User: The target is a cytoplasmic protein from Oceanispirochaeta, possibly just one domain of it, and the binder is a nanobody. Where do they meet?

Target: MKKVIIFAFQGEPVCFAHAMLNVLNMDEKGYETGLIIEGSACSLIGALNEPSHPQHKLYSKIISKGLLAGVCRACCHQMGTLEEAEAQGLPLLSDMAGHPPMEPWISKGYEVITL

Starting nanobody: QVQLQESGGGLVQPGGSLRLSCAASGRDISDHQISWFRQAPGKEREFVATALSRFGLEFYADSVQGRFTVSRDNAKNTVYLQMNSLKPEDTAVYYCAIYDEDIDESSNLYWGQGTQVTVSS

This is the structural model for those sequences.
Amino acid sequence: MKKVIIFAFQGEPVCFAHAMLNVLNMDEKGYETGLIIEGSACSLIGALNEPSHPQHKLYSKIISKGLLAGVCRACCHQMGTLEEAEAQGLPLLSDMAGHPPMEPWISKGYEVITL
Amino acid sequence: QVQLQESGGGLVQPGGSLRLSCAASGRDISDHQISWFRQAPGKEREFVATALSRFGLEFYADSVQGRFTVSRDNAKNTVYLQMNSLKPEDTAVYYCAIYDEDIDESSNLYWGQGTQVTVSS
């Protein structure tokens, strides 16, 4: 089985939408896959949780299918979205100096793709 | 429609332990993210722990790291929260929650009814 983890660093909404679309597509193709929200993409989580946001349904589908594997705690703090991430119950990861490490995914046989 | 029922709450002395259960019905939750939240009197609901079953990962709030353990029993469609070394500040109503796949206008999370945990000497 193919294993791919996508780290989304870009806070630009179109770039982030492609990260979500690729995770959903790989899941539909039977991959073990997931999304890590990192960097400036952490600024998006408040707006994405609003029902009126154009990408809200994609975001909610990622979460409801259990495909969100982590959100960077340090980057949420820096972006001012930490309280929003906590309120949403998102998996805030901090093992590598406040950031989610890539190494555990590599050791589990995942390809790591950054977008 | 999923139904979540928490149980196992009660009164316990500081330093004591409790195990909470969140039994799900109406949906198989084996691949779903199930989260624990708590709400202390006069405070907003706060995140406690999540089991990410797709990845075999567990995530905890800083305030409970090392003291609480989340686990699940897929045969019973149940998630557990083992709470050790309990402190008075852990006093709260504890809720389990699952994301609602039918994403309407309300919260993205569907909640159970909660179970009271009181840590008092």

Advisor: The site centres on the target's helix and loop from His56 to Ala69 and its stretch around Gly89. In the nanobody's CDR2, Phe55 rests against target Thr33, Gly34, Leu67, Ala69 and Trp105, while Arg54 forms a salt bridge with target Asp27. CDR3 lies along the helix, and framework Phe37 and Phe47 cover target Gly89. Numbering is sequential along each chain, with no antibody scheme. All structures and outcomes here are computed predictions, not measurements.

User: Would a nanobody with leucine in place of Phe59, serine in place of Glu105 and leucine in place of Asn108 outcompete the start?

Advisor: No, it is predicted to lose, so the start remains the working design. Phe59 lies against target Pro91 and Leu93, Asn108 hydrogen-bonds to target Asn49, and Glu105 only grazes target Pro51. The variant cannot be placed reliably, and no single change can be blamed.

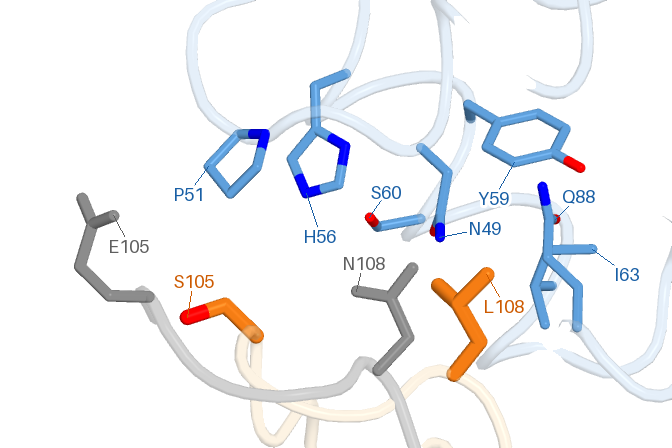
Leucine in place of Asn108 and serine in place of Glu105, with old side chains gray, new ones orange and target residues, including Asn49 and Pro51, blue. Dashes in these pictures mark polar contacts in a single prediction; the discussion ignores those that don't recur across predictions.

User: How should tryptophan in place of Tyr99 rank against the working design?

Advisor: Far above it in predicted binding, and the change is kept. Tyrosine contacts target Ile63 and Ser64 and hydrogen-bonds to the backbone of target Gln88. Tryptophan lies against all of these, plus target Tyr59 and Ser60, so its larger ring probably covers the helix face better. Binder Ser35 and Thr50 also gain hydrogen bonds to the target's Gly89 backbone, and binder Glu101 meets target Lys61.

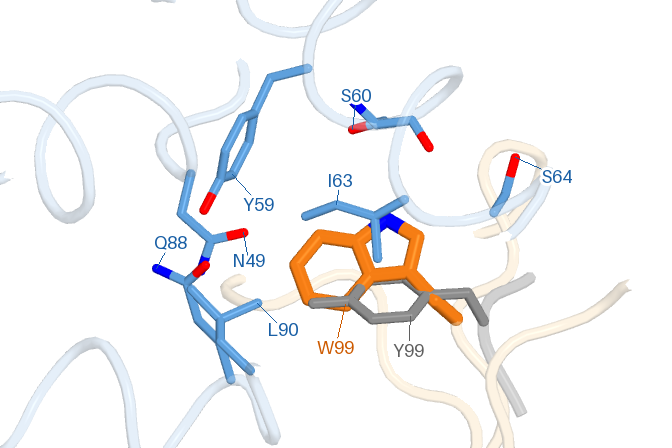
Tryptophan in place of Tyr99, beside target Tyr59, Ser60, Ile63, Ser64 and Gln88.

User: Is proline in place of Phe55, with asparagine in place of Asp104 and leucine in place of Asn108, an upgrade?

Advisor: No, it's a large predicted downgrade, with no dependable pose. Asp104 has no stable contact, but Phe55 covers the target patch around Leu67, and Asn108 now hydrogen-bonds to target His56 and Ser60. Losing either the ring or the amide could matter, and proline may also distort CDR2.

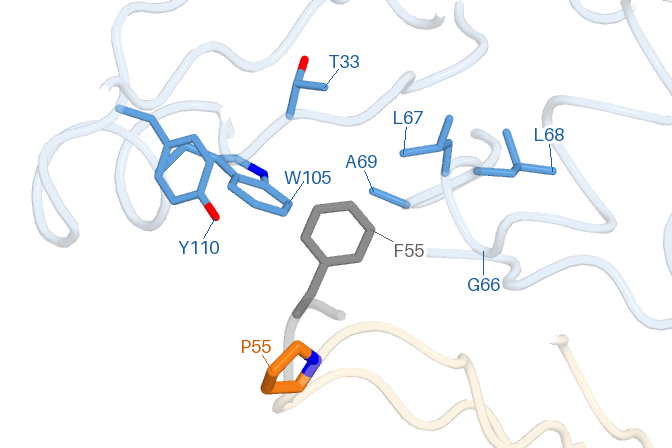
Proline in place of Phe55, near target Thr33, Leu67, Ala69 and Trp105.

User: Would asparagine in place of Ser107 outcompete the working design?

Advisor: Plausibly not; the predictions look evenly matched, so serine stays. It only brushes target Asn49, and asparagine finds no lasting partner here.

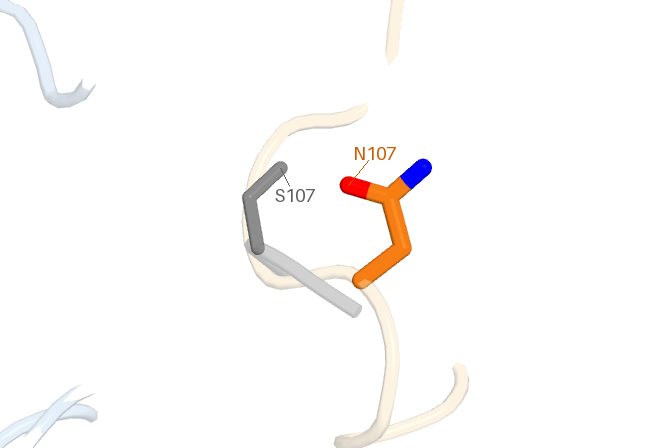
Asparagine in place of Ser107, with the old binder laid onto the new pose and no target residue close enough to draw.

User: Where should leucine in place of Asp31, with asparagine in place of Leu52, rank?

Advisor: Above the working design in the predictions, so both carry forward. Position 31 skims target Lys65 and Gly66 either way. Position 52 trades nonpolar contact with target Ala69 and Pro91 for hydrogen bonds to the backbone of target Gly66 and Leu68. Satisfying that backbone may outweigh some packing lost by binder Arg54 and Glu101, though this trial cannot separate the changes.

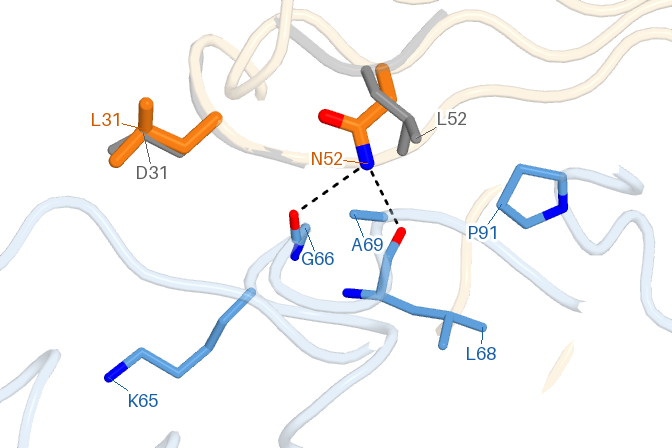
Asparagine in place of Leu52 and leucine in place of Asp31, near target Lys65, Gly66 and Leu68.

User: Is aspartate in place of Asn52 an upgrade?

Advisor: No, it's a steep downgrade in predicted binding. The hydrogen bonds from position 52 disappear, leaving a faint touch on target Leu68. Aspartate has nearly the same shape, but it is negatively charged and lacks asparagine's hydrogen-bond donor, which probably makes it a poor partner for backbone carbonyls.

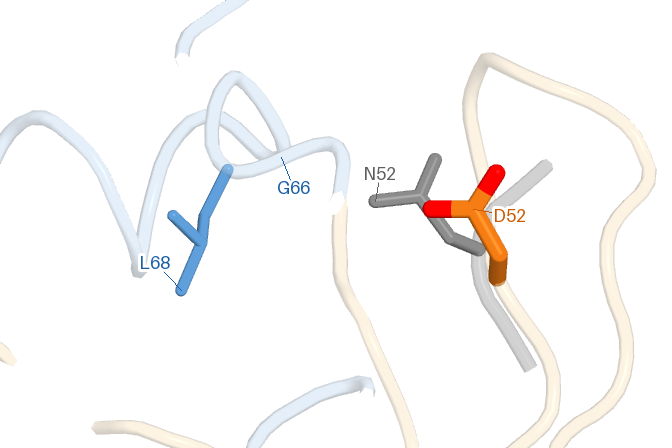
Aspartate in place of Asn52, beside target Gly66 and Leu68.

User: Would leucine in place of both Arg54 and Phe55, plus glycine in place of Ser106, outcompete the working design?

Advisor: No, it is expected to lose heavily, and its pose is uncertain. Leucine can reproduce neither Arg54's salt bridge to target Asp27 nor Phe55's broad aromatic face, while Ser106 has only a glancing contact with target Pro51 to give up. The CDR2 changes are therefore the likelier causes.

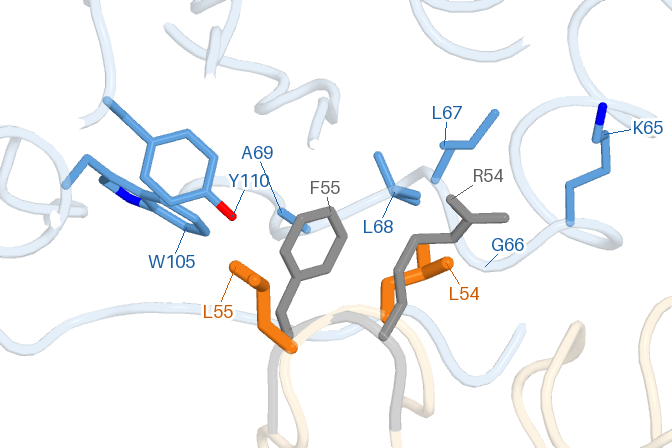
Leucine in place of Arg54 and Phe55, laid onto the earlier design's pose near target Lys65, Leu67 and Trp105.

User: How should aspartate in place of His32, arginine in place of Phe55 and isoleucine in place of Ser106 rank?

Advisor: Far below the working design, by prediction. His32 rests on target Ser64 and hydrogen-bonds to its backbone, and Phe55 occupies a largely nonpolar patch. Charges may suit neither spot, but without a trustworthy pose that remains an inference.

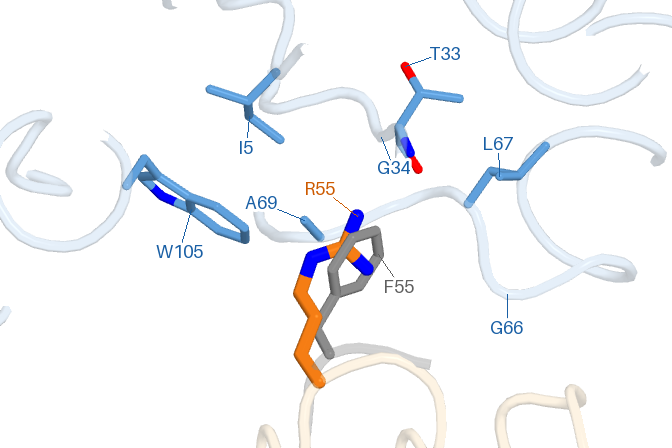
Arginine in place of Phe55, laid onto the earlier design's pose near target Thr33, Leu67, Ala69 and Trp105.

User: Is leucine in place of His32, with asparagine in place of Ser107 and phenylalanine in place of Leu109, an upgrade?

Advisor: Yes, it's a predicted upgrade, and all three join the working design. Position 32 leaves target Ser64 to lie against target Lys65. Asn107 hydrogen-bonds to target Asn49, where serine has no steady partner, and Phe109 settles on target Gln88, which leucine hardly reaches. Lysine and glutamine have hydrocarbon stems that could suit such nonpolar neighbours. Asn107 alone makes no difference in the earlier design, so the gain may need the other changes.

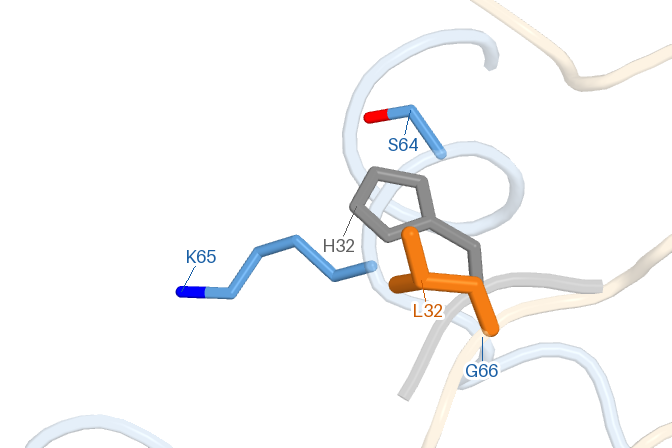
Leucine in place of His32, beside target Ser64, Lys65 and Gly66.

User: Would tyrosine in place of Phe55, with phenylalanine in place of Glu101, outcompete that design?

Advisor: No, it is predicted to lose by a wide margin, and no reliable pose emerges. Tyrosine adds a hydroxyl that the Phe55 patch may not accommodate. Glu101 lies against target Ser60 and Lys61, so replacing it also removes a negative charge beside a lysine. Either could be responsible.

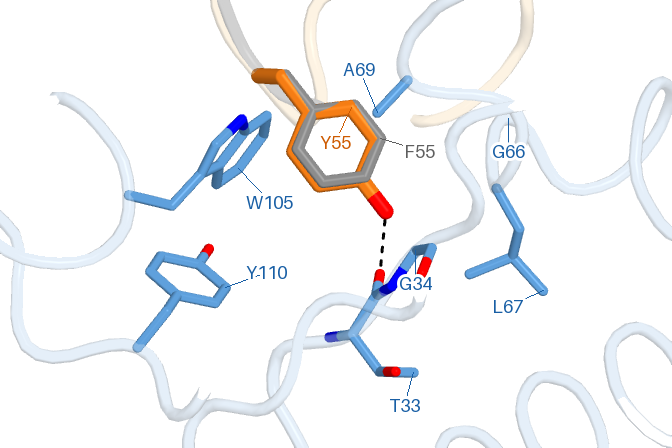
Tyrosine in place of Phe55, near target Thr33, Gly34, Leu67 and Trp105.

User: Where should leucine in place of Phe55, histidine in place of Asp104 and arginine in place of Asn108 rank?

Advisor: Far below the working design in modelled binding. Of the whole patch under Phe55, leucine retains only target Ala69. Arg108 hydrogen-bonds to target Asn49 and leans on target His56, but gives up asparagine's bonds to target His56 and Ser60. Position 104 stays marginal. Reduced packing and the rearranged bonds may both contribute.

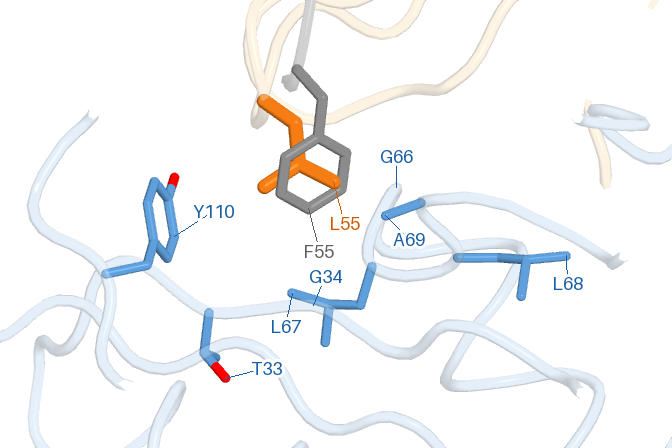
Leucine in place of Phe55, near target Thr33, Gly34, Leu67 and Ala69.

User: Is glutamate in place of both Leu57 and Asp104 an upgrade?

Advisor: No, it's a major computed downgrade. Glu104 gains a salt bridge to target Lys57, but Glu57 loses leucine's contact with target Ala69, and binder Arg27, Arg54 and Trp99 lose hydrogen bonds to the target backbone. A peripheral salt bridge apparently cannot make up for these losses.

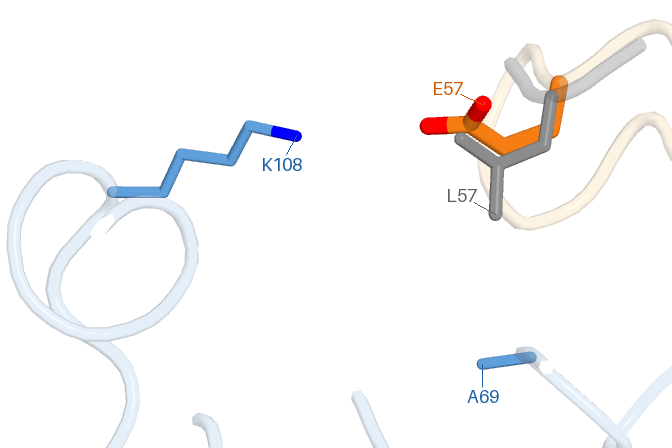
Glutamate in place of Leu57, near target Ala69 and Lys108.

User: Would tryptophan in place of Gln33, with methionine in place of Leu57, outcompete the working design?

Advisor: No, it is expected to fall far behind. Gln33 hydrogen-bonds to the target's Gly89 backbone; tryptophan instead contacts target Gly66 and Pro91 and bonds to the target's Leu68 backbone. Position 57 shifts from target Ala69 to target Trp105. Meanwhile binder Phe47, Thr50 and Asn107 lose contacts, suggesting that the new fit comes at the expense of the wider interface.

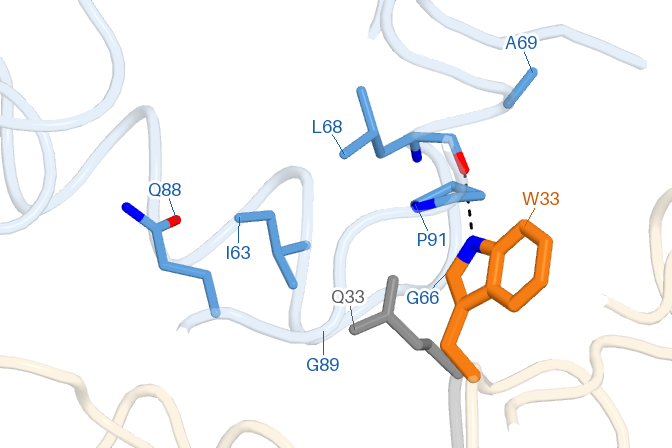
Tryptophan in place of Gln33, among target Gly66, Leu68, Gly89 and Pro91.

User: How should glycine in place of Ser53 rank?

Advisor: Above the working design in predicted binding, and it is adopted. Neither residue has a steady target contact, so the contacts don't explain the gain. Glycine might ease the CDR2 turn between binder Asn52 and Arg54.

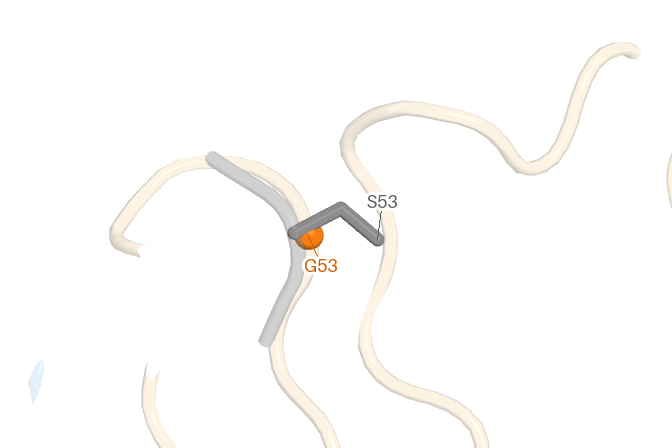
Glycine in place of Ser53, with no target residue near enough to draw.

User: Is threonine in place of Glu58, with proline in place of Ser106, an upgrade?

Advisor: No, it's predicted to be a sideways move, and neither is kept. Position 58 has no regular partner either way. Serine skims target Asn49, Glu50 and Pro51, and proline skims just the first, so little seems to be at stake.

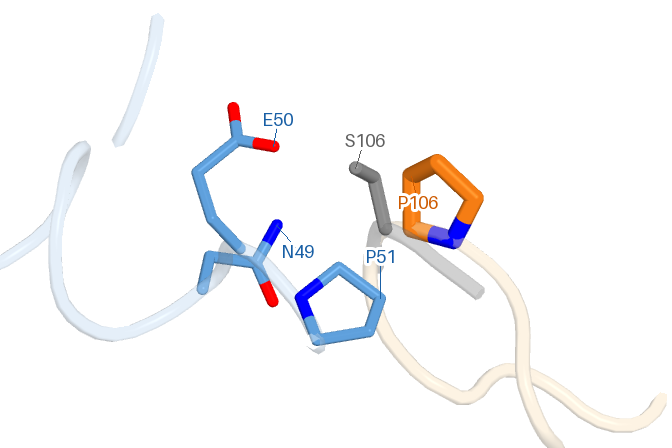
Proline in place of Ser106, near target Asn49, Glu50 and Pro51.

User: Would alanine in place of Gln33 outcompete the working design?

Advisor: No, the prediction is that it would lose. Glutamine now hydrogen-bonds to the backbone of target Gln88 and Gly89, whereas alanine merely grazes target Gly66. Binder Phe47, Thr50 and Asn52 lose contacts too. With both alanine and the earlier tryptophan variant faring poorly, this position seems to need glutamine's reach and amide.

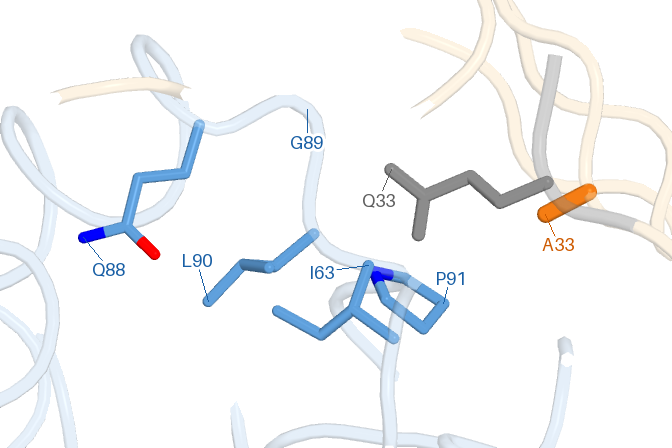
Alanine in place of Gln33, near target Gln88, Gly89 and Pro91.

User: Where should valine in place of Leu32, leucine in place of Phe55 and arginine in place of Asn107 rank?

Advisor: Below the working design, as computed. Valine loses the packing on target Lys65. Leu55 keeps target Leu67 and Ala69 but misses target Thr33, Gly34 and Trp105. Arg107 trades some of asparagine's hydrogen bonding for a salt bridge with target Glu84, which apparently does not offset the thinner packing.

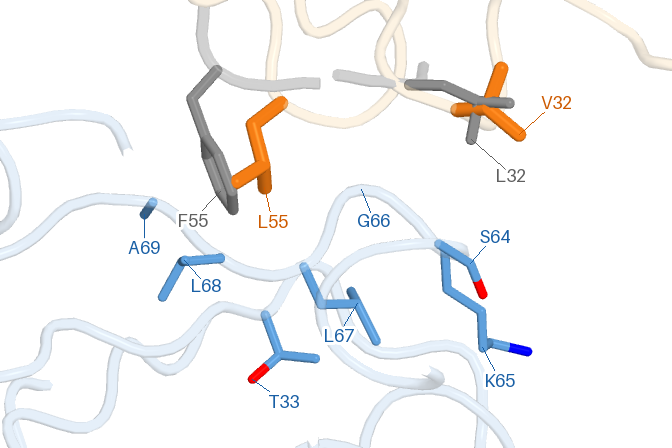
Leucine in place of Phe55 and valine in place of Leu32, near target Ser64, Lys65, Leu67 and Ala69.

User: Is alanine in place of Gln33, with proline in place of Ser106, an upgrade?

Advisor: No, it's a predicted downgrade. Proline rests on target Pro51, which serine only brushes, but glutamine's bonds to target Gln88 and Gly89 are again missing. Since alanine loses on its own, it is the likely cause.

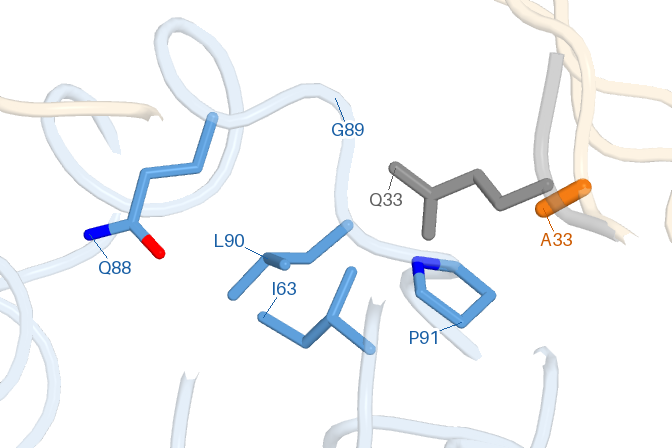
Alanine in place of Gln33, with target Ile63, Gln88, Gly89 and Leu90.

User: Which design is best overall?

Advisor: The working design, which is predicted to bind far better than the start. It carries Leu31, Leu32, Asn52, Gly53, Trp99, Asn107 and Phe109.

Final nanobody: QVQLQESGGGLVQPGGSLRLSCAASGRDISLLQISWFRQAPGKEREFVATANGRFGLEFYADSVQGRFTVSRDNAKNTVYLQMNSLKPEDTAVYYCAIWDEDIDESNNFYWGQGTQVTVSS

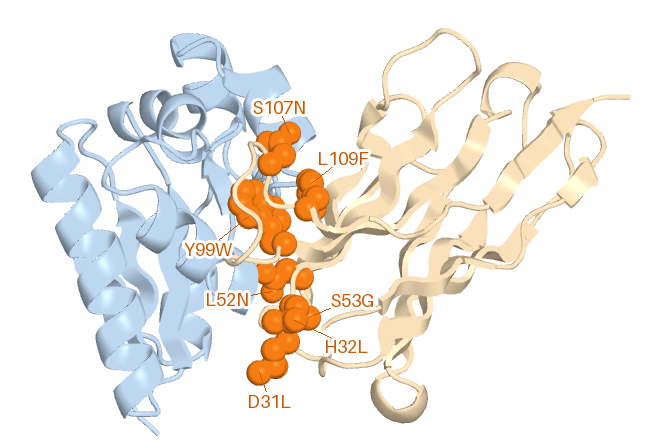
The whole final complex, with the target pale blue, the binder pale orange and side chains that differ from the start as orange spheres.

User: What does this target want from a binder?

Advisor: The predictions favor aromatic anchors with polar side chains that reach the target's backbone. Tryptophan at binder position 99, against the target helix, gives the clearest gain. Phenylalanine at 55 suits the patch around target Leu67 and Trp105: every variant replacing it loses, though always alongside other changes. Amides are favored at binder positions 33 and 52, facing the backbone around target Gly89 and Gly66 respectively, and glycine is favored at 53.

In support, the modelled interface uses binder Arg54 and Asp62 for salt bridges to target Asp27 and Arg73, binder Asn107 and Asn108 for hydrogen bonds, and binder Leu32, Leu57 and the phenylalanines at 37, 47, 59 and 109 for packing.

The predictions argue against aspartate at 52 and alanine at 33 and, less directly, against bulk at 33, negative charge at 57, and smaller or more polar residues at 55. They do not favor giving up central packing for a new salt bridge at the edge.